The target was a nucleotidyltransferase from Eubacteriales.

Target sequence: MKKFEHYCSNLNVLSRAGQEDLTNEFIIGGIIDKFHIQFELGWKVLKELLKYEGRQEGNTGSPREILKAAYSIYGFLDEEIWLSMLKSRNSMTNIYDGIEAQKLVHVILDSYIPEFIRLRDNLQKRYPSLVETL

Starting antibody Fv, with the heavy and light chains each numbered sequentially: VH: QVQLVQSGAEVKKPGSSVKVSCKASGYTSTSRGTHWVRQAPGQGLEWIGYIRIKNGRTEYNQKFKDKATITADESTNTAYMELSSLRSEDTAVYYCARFEFEEGYWGQGTLVTVSS VL: DIQMTQSPSTLSASVGDRVTITCSASSSVAFLHWYQQKPGKAPKLLIYTASNLQSGVPARFSGSGSGTEFTLTISSLQPDDFATYYCHQWLYSKATFGQGTKVEVK

Predicted structure:
Amino acid sequence: MKKFEHYCSNLNVLSRAGQEDLTNEFIIGGIIDKFHIQFELGWKVLKELLKYEGRQEGNTGSPREILKAAYSIYGFLDEEIWLSMLKSRNSMTNIYDGIEAQKLVHVILDSYIPEFIRLRDNLQKRYPSLVETL
Amino acid sequence: QVQLVQSGAEVKKPGSSVKVSCKASGYTSTSRGTHWVRQAPGQGLEWIGYIRIKNGRTEYNQKFKDKATITADESTNTAYMELSSLRSEDTAVYYCARFEFEEGYWGQGTLVTVSS
Amino acid sequence: DIQMTQSPSTLSASVGDRVTITCSASSSVAFLHWYQQKPGKAPKLLIYTASNLQSGVPARFSGSGSGTEFTLTISSLQPDDFATYYCHQWLYSKATFGQGTKVEVK
Repeated sequence: MKKFEHYCSNLNVLSRAGQEDLTNEFIIGGIIDKFHIQFELGWKVLKELLKYEGRQEGNTGSPREILKAAYSIYGFLDEEIWLSMLKSRNSMTNIYDGIEAQKLVHVILDSYIPEFIRLRDNLQKRYPSLVETL
Repeated sequence: QVQLVQSGAEVKKPGSSVKVSCKASGYTSTSRGTHWVRQAPGQGLEWIGYIRIKNGRTEYNQKFKDKATITADESTNTAYMELSSLRSEDTAVYYCARFEFEEGYWGQGTLVTVSS
Repeated sequence: DIQMTQSPSTLSASVGDRVTITCSASSSVAFLHWYQQKPGKAPKLLIYTASNLQSGVPARFSGSGSGTEFTLTISSLQPDDFATYYCHQWLYSKATFGQGTKVEVK
């Protein structure tokens, strides 16, 4: 599944974000951009998995609908964190305040990255043959 | 406004256990859990551990891994911390807290006294 | 795990003095906070993410620093400022406090 390969590749970079100089505005912007990409890949991977499992919910186009359906099937997901990611993605165009950008990076580091890693690890465990066809 | 209300003070004998509660009320953050912090008499603040009430996920300071057990009841929005095999060194004020980026919410503290 | 060491551990000062407290971390800390605690009370957040004053905190308090070295400054000490101060960080569902700095009457 090519989307899962891209999800893992982008996550390998994003997961190291805490090692960067977070006083650098270009680093802050880069982390936020990488988060946006990671989130888009994440909910689209879940959409493909819902289709693979034969779930009609996977045919909706809404990220919110996909996340809620995925949570009902994948108990390892933290629905509140994933919906928080969606809210953060939807408000990214308003991040011109340095403190608001730092606040978003804090929640990316503290909550979102661990959840992205949890998705990767659980999907590799649950679908070992599917990830091997990447 | 978030409020954290803790259970009352406890006096315990060495070797026993105690369970401290922390009930959250008011608006709660969607991205944070409840932390437990210890302060022995005349000493500084020590982080014990963390729980996300929504799903029961925990993290522990390795120092307290065999001393503290943190649990939660989502239906009552309450976190619990149980301290086992109490010793006199466990005498302290125990706080629950929620850390937000621009805010710090703390319970009133629970004094646990361990004496023979 | 990050270790944070404050300096000094105890500081004697008079009203009107400029007070400086430092926090040194064993590795880089992205988001450093400062708390004030008075006897018998829970800690109170003063400064979040190194330099931002919490609502209602007097302007005589300021913070600076990045990476592994951080400073809390009180420009002109007031009677209400005699307390213990802690640096603090949390990330990845873990938290760390400095050992504290007690500011007391000279």

Nothing was tested at the bench, and all structures and effects on binding described here are computational predictions.

The first candidate combined heavy Arg57Tyr with light Ala30Gly and was predicted to impair binding severely. In CDR-H2, the arginine had formed salt bridges with target Asp78 and Glu115 and a hydrogen bond to the backbone of target Phe76, whereas the neutral tyrosine found no stable partner. Heavy Arg52 and Asn55 lost contacts as well, and the glycine in CDR-L1 only grazed target Leu22, against which alanine had packed. Neither replacement could be blamed alone.

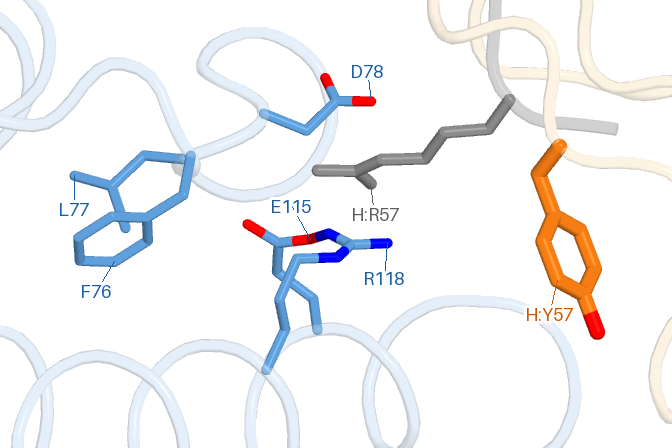
Heavy Arg57Tyr, with the old side chain in gray, the new one in orange, and target residues including Phe76, Asp78, Glu115 and Arg118 in blue. Each close-up shows one of several predicted models, with close polar atoms joined by dashes; the description keeps to bonds found in a majority of the models.

Heavy Phe101Tyr together with light Tyr92Phe was also predicted to impair binding greatly. Heavy Phe101, in CDR-H3, had rested against target Ile99, Gln102, Lys103 and His106, and light Tyr92, in CDR-L3, against target Leu109. The candidate could not be placed reliably on the target, so the effects of adding one hydroxyl and removing another remained unresolved.

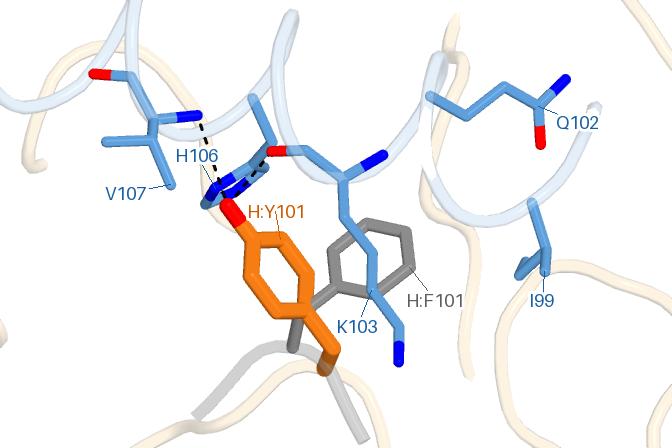
Heavy Phe101Tyr beside target Ile99, Gln102, Lys103 and His106.

Light Tyr48Asn and light Leu91Trp, made together, were predicted to impair binding sharply. The framework tyrosine had only brushed target Ile99, while the CDR-L3 leucine had fitted against target His106, Leu109 and Asp110. Tryptophan may have been too bulky there, but no dependable model of the complex emerged to support that reading.

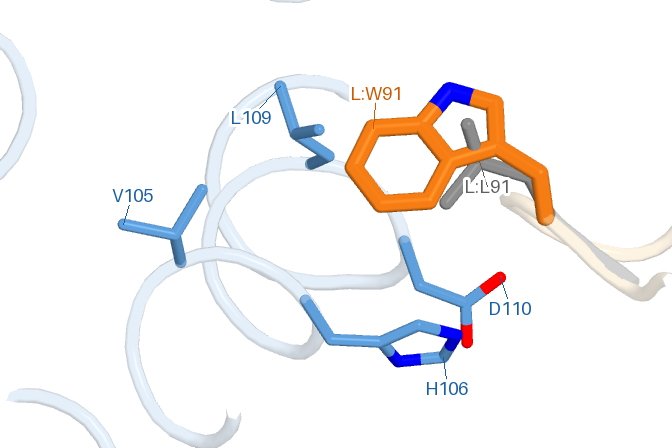
Light Leu91Trp, superimposed on the earlier design's pose, with target Val105, His106, Leu109 and Asp110.

Light Tyr92His left predicted binding essentially unchanged. Histidine traded the tyrosine's packing on target Leu109 for a hydrogen bond to that residue's backbone, and its own backbone still bonded to target Asp110. The exchange appeared to be an even one, and the starting design remained the current lead.

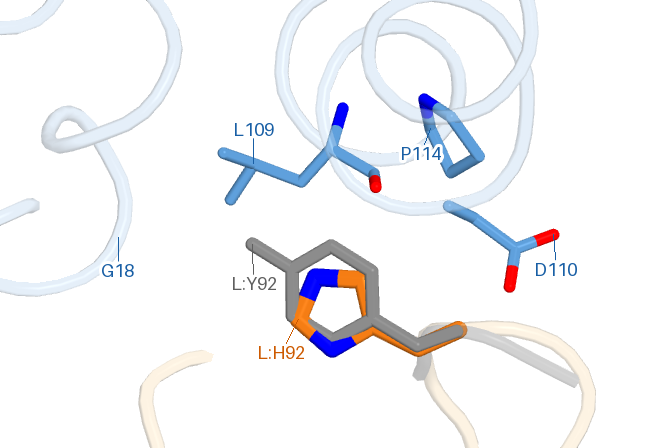
Light Tyr92His near target Leu109, Asp110 and Pro114.

A candidate pairing heavy Phe101Tyr with light Tyr48Ile was predicted to impair binding. The new heavy-chain tyrosine still lay against target Gln102, Lys103 and His106, but both replaced positions lost touch with target Ile99. Light Phe31 also exchanged its contact with target Gln102 for one with Leu109. A more polar ring may have suited the hydrophobic target Ile99 poorly, although its effect was not isolated.

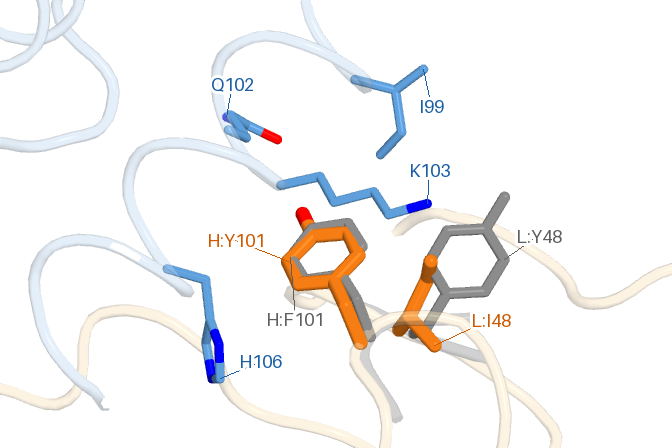
Heavy Phe101Tyr and light Tyr48Ile with target Ile99, Gln102, Lys103 and His106.

On its own, heavy Phe101Gly was predicted to impair binding severely. Glycine removed the ring that had covered the target helix from Ile99 to His106, and no trustworthy bound arrangement was found. This suggested that the ring was an anchor, though glycine may also have made CDR-H3 too flexible.

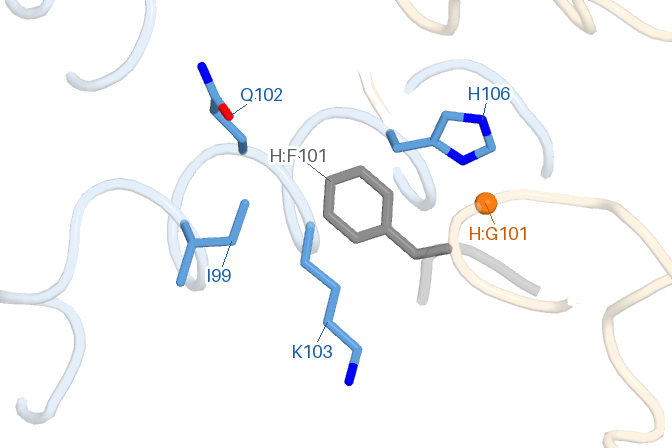
Heavy Phe101Gly, superimposed on the earlier design's pose, with target Ile99, Gln102, Lys103 and His106.

Heavy Ser31Asn was predicted to make little difference to binding. This CDR-H1 position kept its backbone hydrogen bond to target Ser111, and the longer side chain added a hydrogen bond to target Ser84 and packing against Val107. The extra contacts brought no evident benefit, and the replacement was not kept.

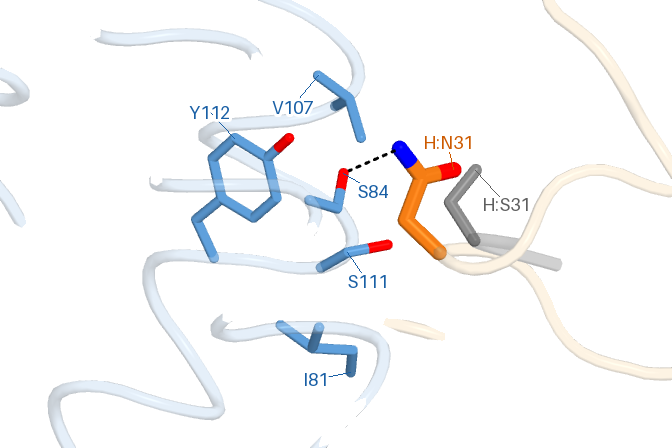
Heavy Ser31Asn among target Ser84, Val107 and Ser111.

The combination of heavy Phe101Lys and light Leu91Phe was predicted to impair binding greatly. Both original side chains had packed against target His106. Lysine would bring a positive charge near target Lys103, and phenylalanine might crowd the space that leucine had filled, but the candidate's placement was too uncertain to confirm either idea.

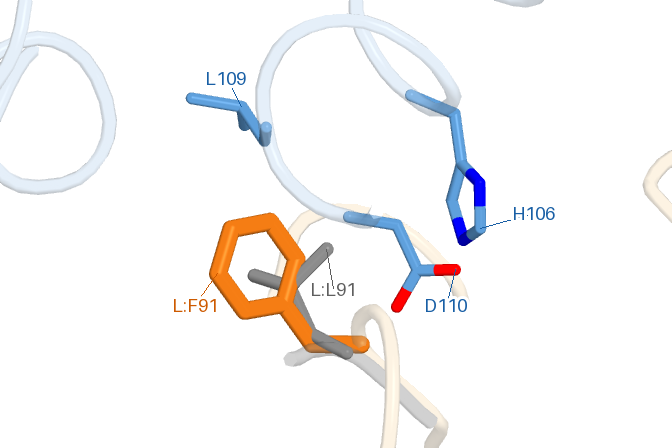
Light Leu91Phe, superimposed on the earlier design's pose, with target His106, Leu109 and Asp110.

Heavy Thr30Ser was predicted to improve binding. Threonine at this CDR-H1 position had scarcely reached target Glu80, whereas serine packed against it. Losing the methyl group may have let the loop settle closer to the target helix. This candidate became the current lead, and the following replacements were made on it.

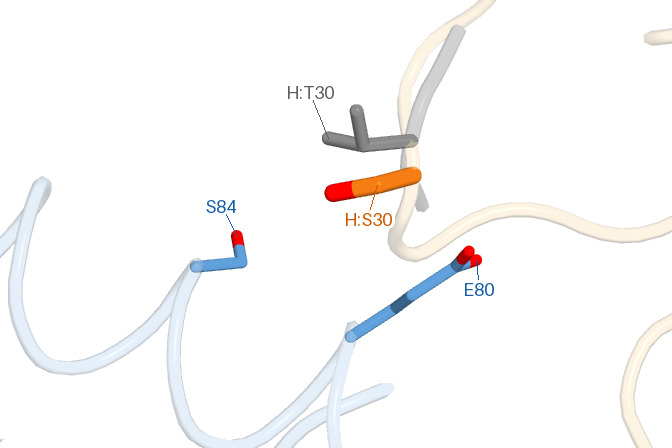
Heavy Thr30Ser beside target Glu80 and Ser84.

Relative to the current lead, heavy Arg32Gln with heavy Asn55Ser was predicted to impair binding. The CDR-H1 arginine had made a salt bridge with target Asp110, a hydrogen bond to His106 and a packing contact with Val107. The shorter, uncharged glutamine merely skimmed target Val107 and Asp110. Because serine in CDR-H2 preserved the asparagine's hydrogen bond to target Asp78, the missing arginine was the likelier cause, although it was not tested separately.

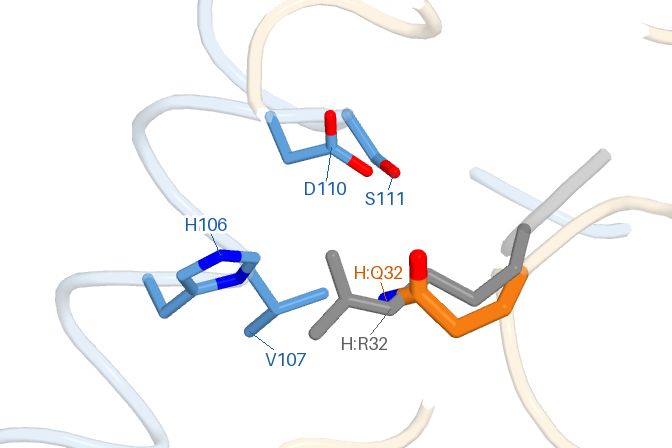
Heavy Arg32Gln with target His106, Val107, Asp110 and Ser111.

The single replacement heavy Arg52Thr was predicted to impair binding severely. From CDR-H2, arginine had paired with both target Asp78 and Glu80 and leaned on Ile81, while threonine hardly reached Asp78. Heavy Ser31 also lost its bond to target Ser111, and heavy Arg32 its contacts with target His106 and Val107. The long, positive side chain thus seemed both to complement an acidic patch and to help keep CDR-H1 seated.

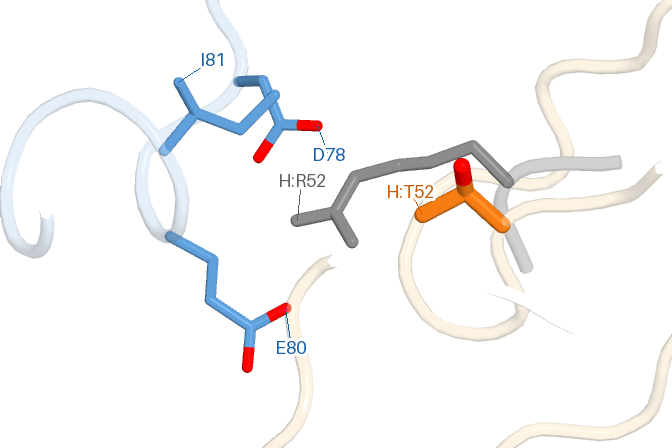
Heavy Arg52Thr facing target Asp78, Glu80 and Ile81.

With light Phe31Tyr, binding was predicted to be impaired. Either ring at this CDR-L1 position packed against target Leu22, Gln102 and His106, so the contacts did not explain the difference. One possibility was the cost of partly burying a hydroxyl that had no bonding partner.

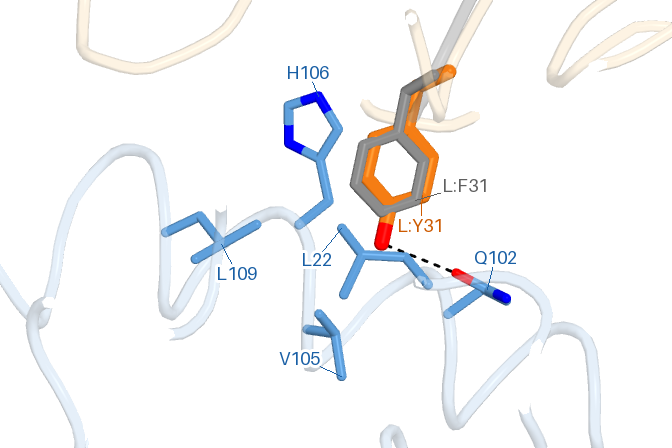
Light Phe31Tyr near target Leu22, Gln102, Val105 and His106.

Heavy Ser30Val and light Tyr92Ala were jointly predicted to improve binding. Valine made only glancing contacts with target Glu80, Ile81 and Ser84, in place of serine's packing on Glu80. Alanine gave up packing on target Leu109 but retained the backbone hydrogen bond to Asp110.

The contacts of CDR-H2 changed as well. Heavy Lys54 and Asn55 gained packing on target Asp78, and heavy Asn55 on target Arg118, while heavy Arg57 lost its salt bridges and its bond to target Phe76. The gain may have come from a better overall fit, since the local contacts did not account for it, and neither replacement could be credited alone. Both were carried forward in the current lead.

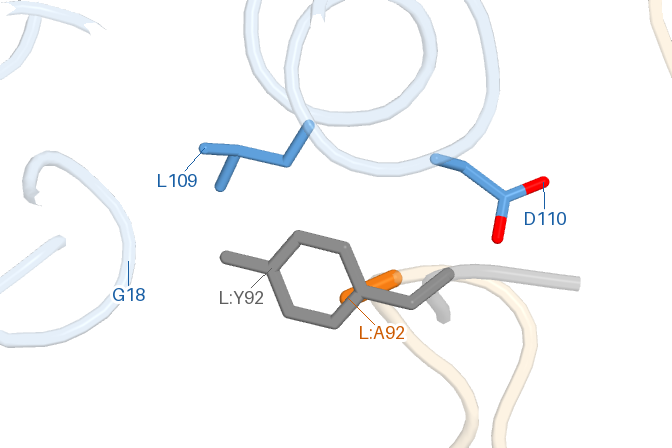
Light Tyr92Ala with target Gly18, Leu109 and Asp110.

Introduced into that lead, light Phe31Gly was predicted to impair binding greatly. The ring had lain against target Gln102 and His106, and glycine made no lasting contact. Heavy Arg32 also lost its hold on target His106 and Val107, as did heavy Lys54 on target Asp78, which suggested that the ring helped position both chains.

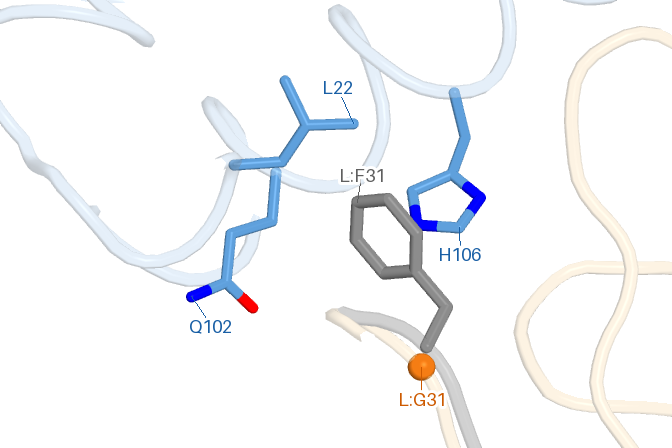
Light Phe31Gly beside target Leu22, Gln102 and His106.

Heavy Glu102Arg, a charge reversal in CDR-H3, was predicted to impair binding. Glutamate had packed against target Lys103 and formed a salt bridge with it, whereas arginine paired with target Glu100. Heavy Arg57 regained its links to target Phe76 and Glu115 but approached the like-charged Arg118, and heavy Lys54 and Asn55 lost their packing. The new interactions apparently did not repay these losses, and the current lead was retained.

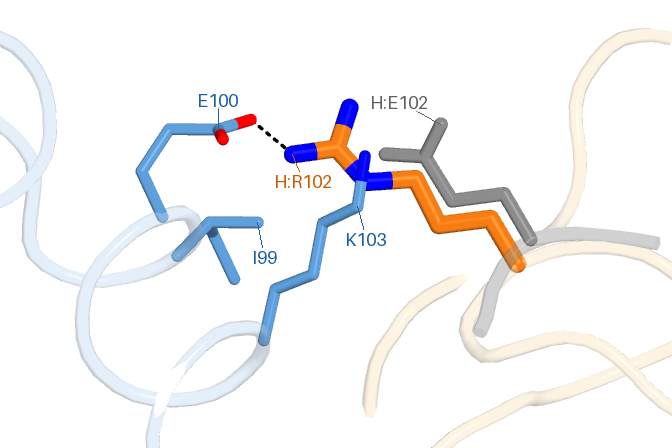
Heavy Glu102Arg with target Ile99, Glu100 and Lys103.

The best design overall differed from the start by heavy Thr30Val, reached by way of serine, and light Tyr92Ala. Together these were predicted to improve binding greatly over the starting antibody, and the interface was modelled with confidence.

Final sequence: VH: QVQLVQSGAEVKKPGSSVKVSCKASGYTSVSRGTHWVRQAPGQGLEWIGYIRIKNGRTEYNQKFKDKATITADESTNTAYMELSSLRSEDTAVYYCARFEFEEGYWGQGTLVTVSS VL: DIQMTQSPSTLSASVGDRVTITCSASSSVAFLHWYQQKPGKAPKLLIYTASNLQSGVPARFSGSGSGTEFTLTISSLQPDDFATYYCHQWLASKATFGQGTKVEVK

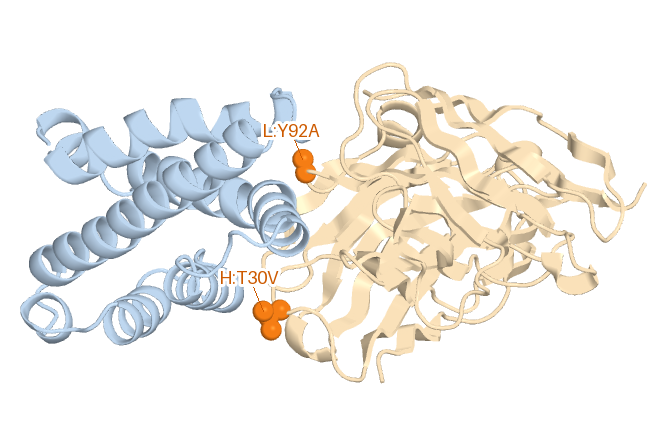
The final complex, with the target in pale blue, the antibody in pale orange, and the side chains of heavy Val30 and light Ala92 as orange spheres.

Against this target, the predictions favored nonpolar packing around target His106, flanked by complementary charges. Phenylalanine was preferred at heavy 101 and light 31, with light Trp90 and Leu91 also resting on that histidine. The favored charge pairs joined heavy Arg52 to target Asp78 and Glu80, heavy Glu102 to target Lys103 and, on less direct evidence, heavy Arg32 to target Asp110. The salt bridges of heavy Arg57 were dispensable in the best design, where it packed on target Pro114 instead. Heavy 31 and light 92 bonded to the target through their backbones and tolerated other side chains, and the best combination placed a small alanine at light 92 with valine at heavy 30.

The predictions argued against replacing either phenylalanine with glycine, adding a hydroxyl at light 31, putting a short neutral residue at heavy 52, or reversing the charge at heavy 102. Tyrosine or lysine at heavy 101, tyrosine at heavy 57 and large aromatic residues at light 91 were also disfavored, though each was seen only alongside a second replacement.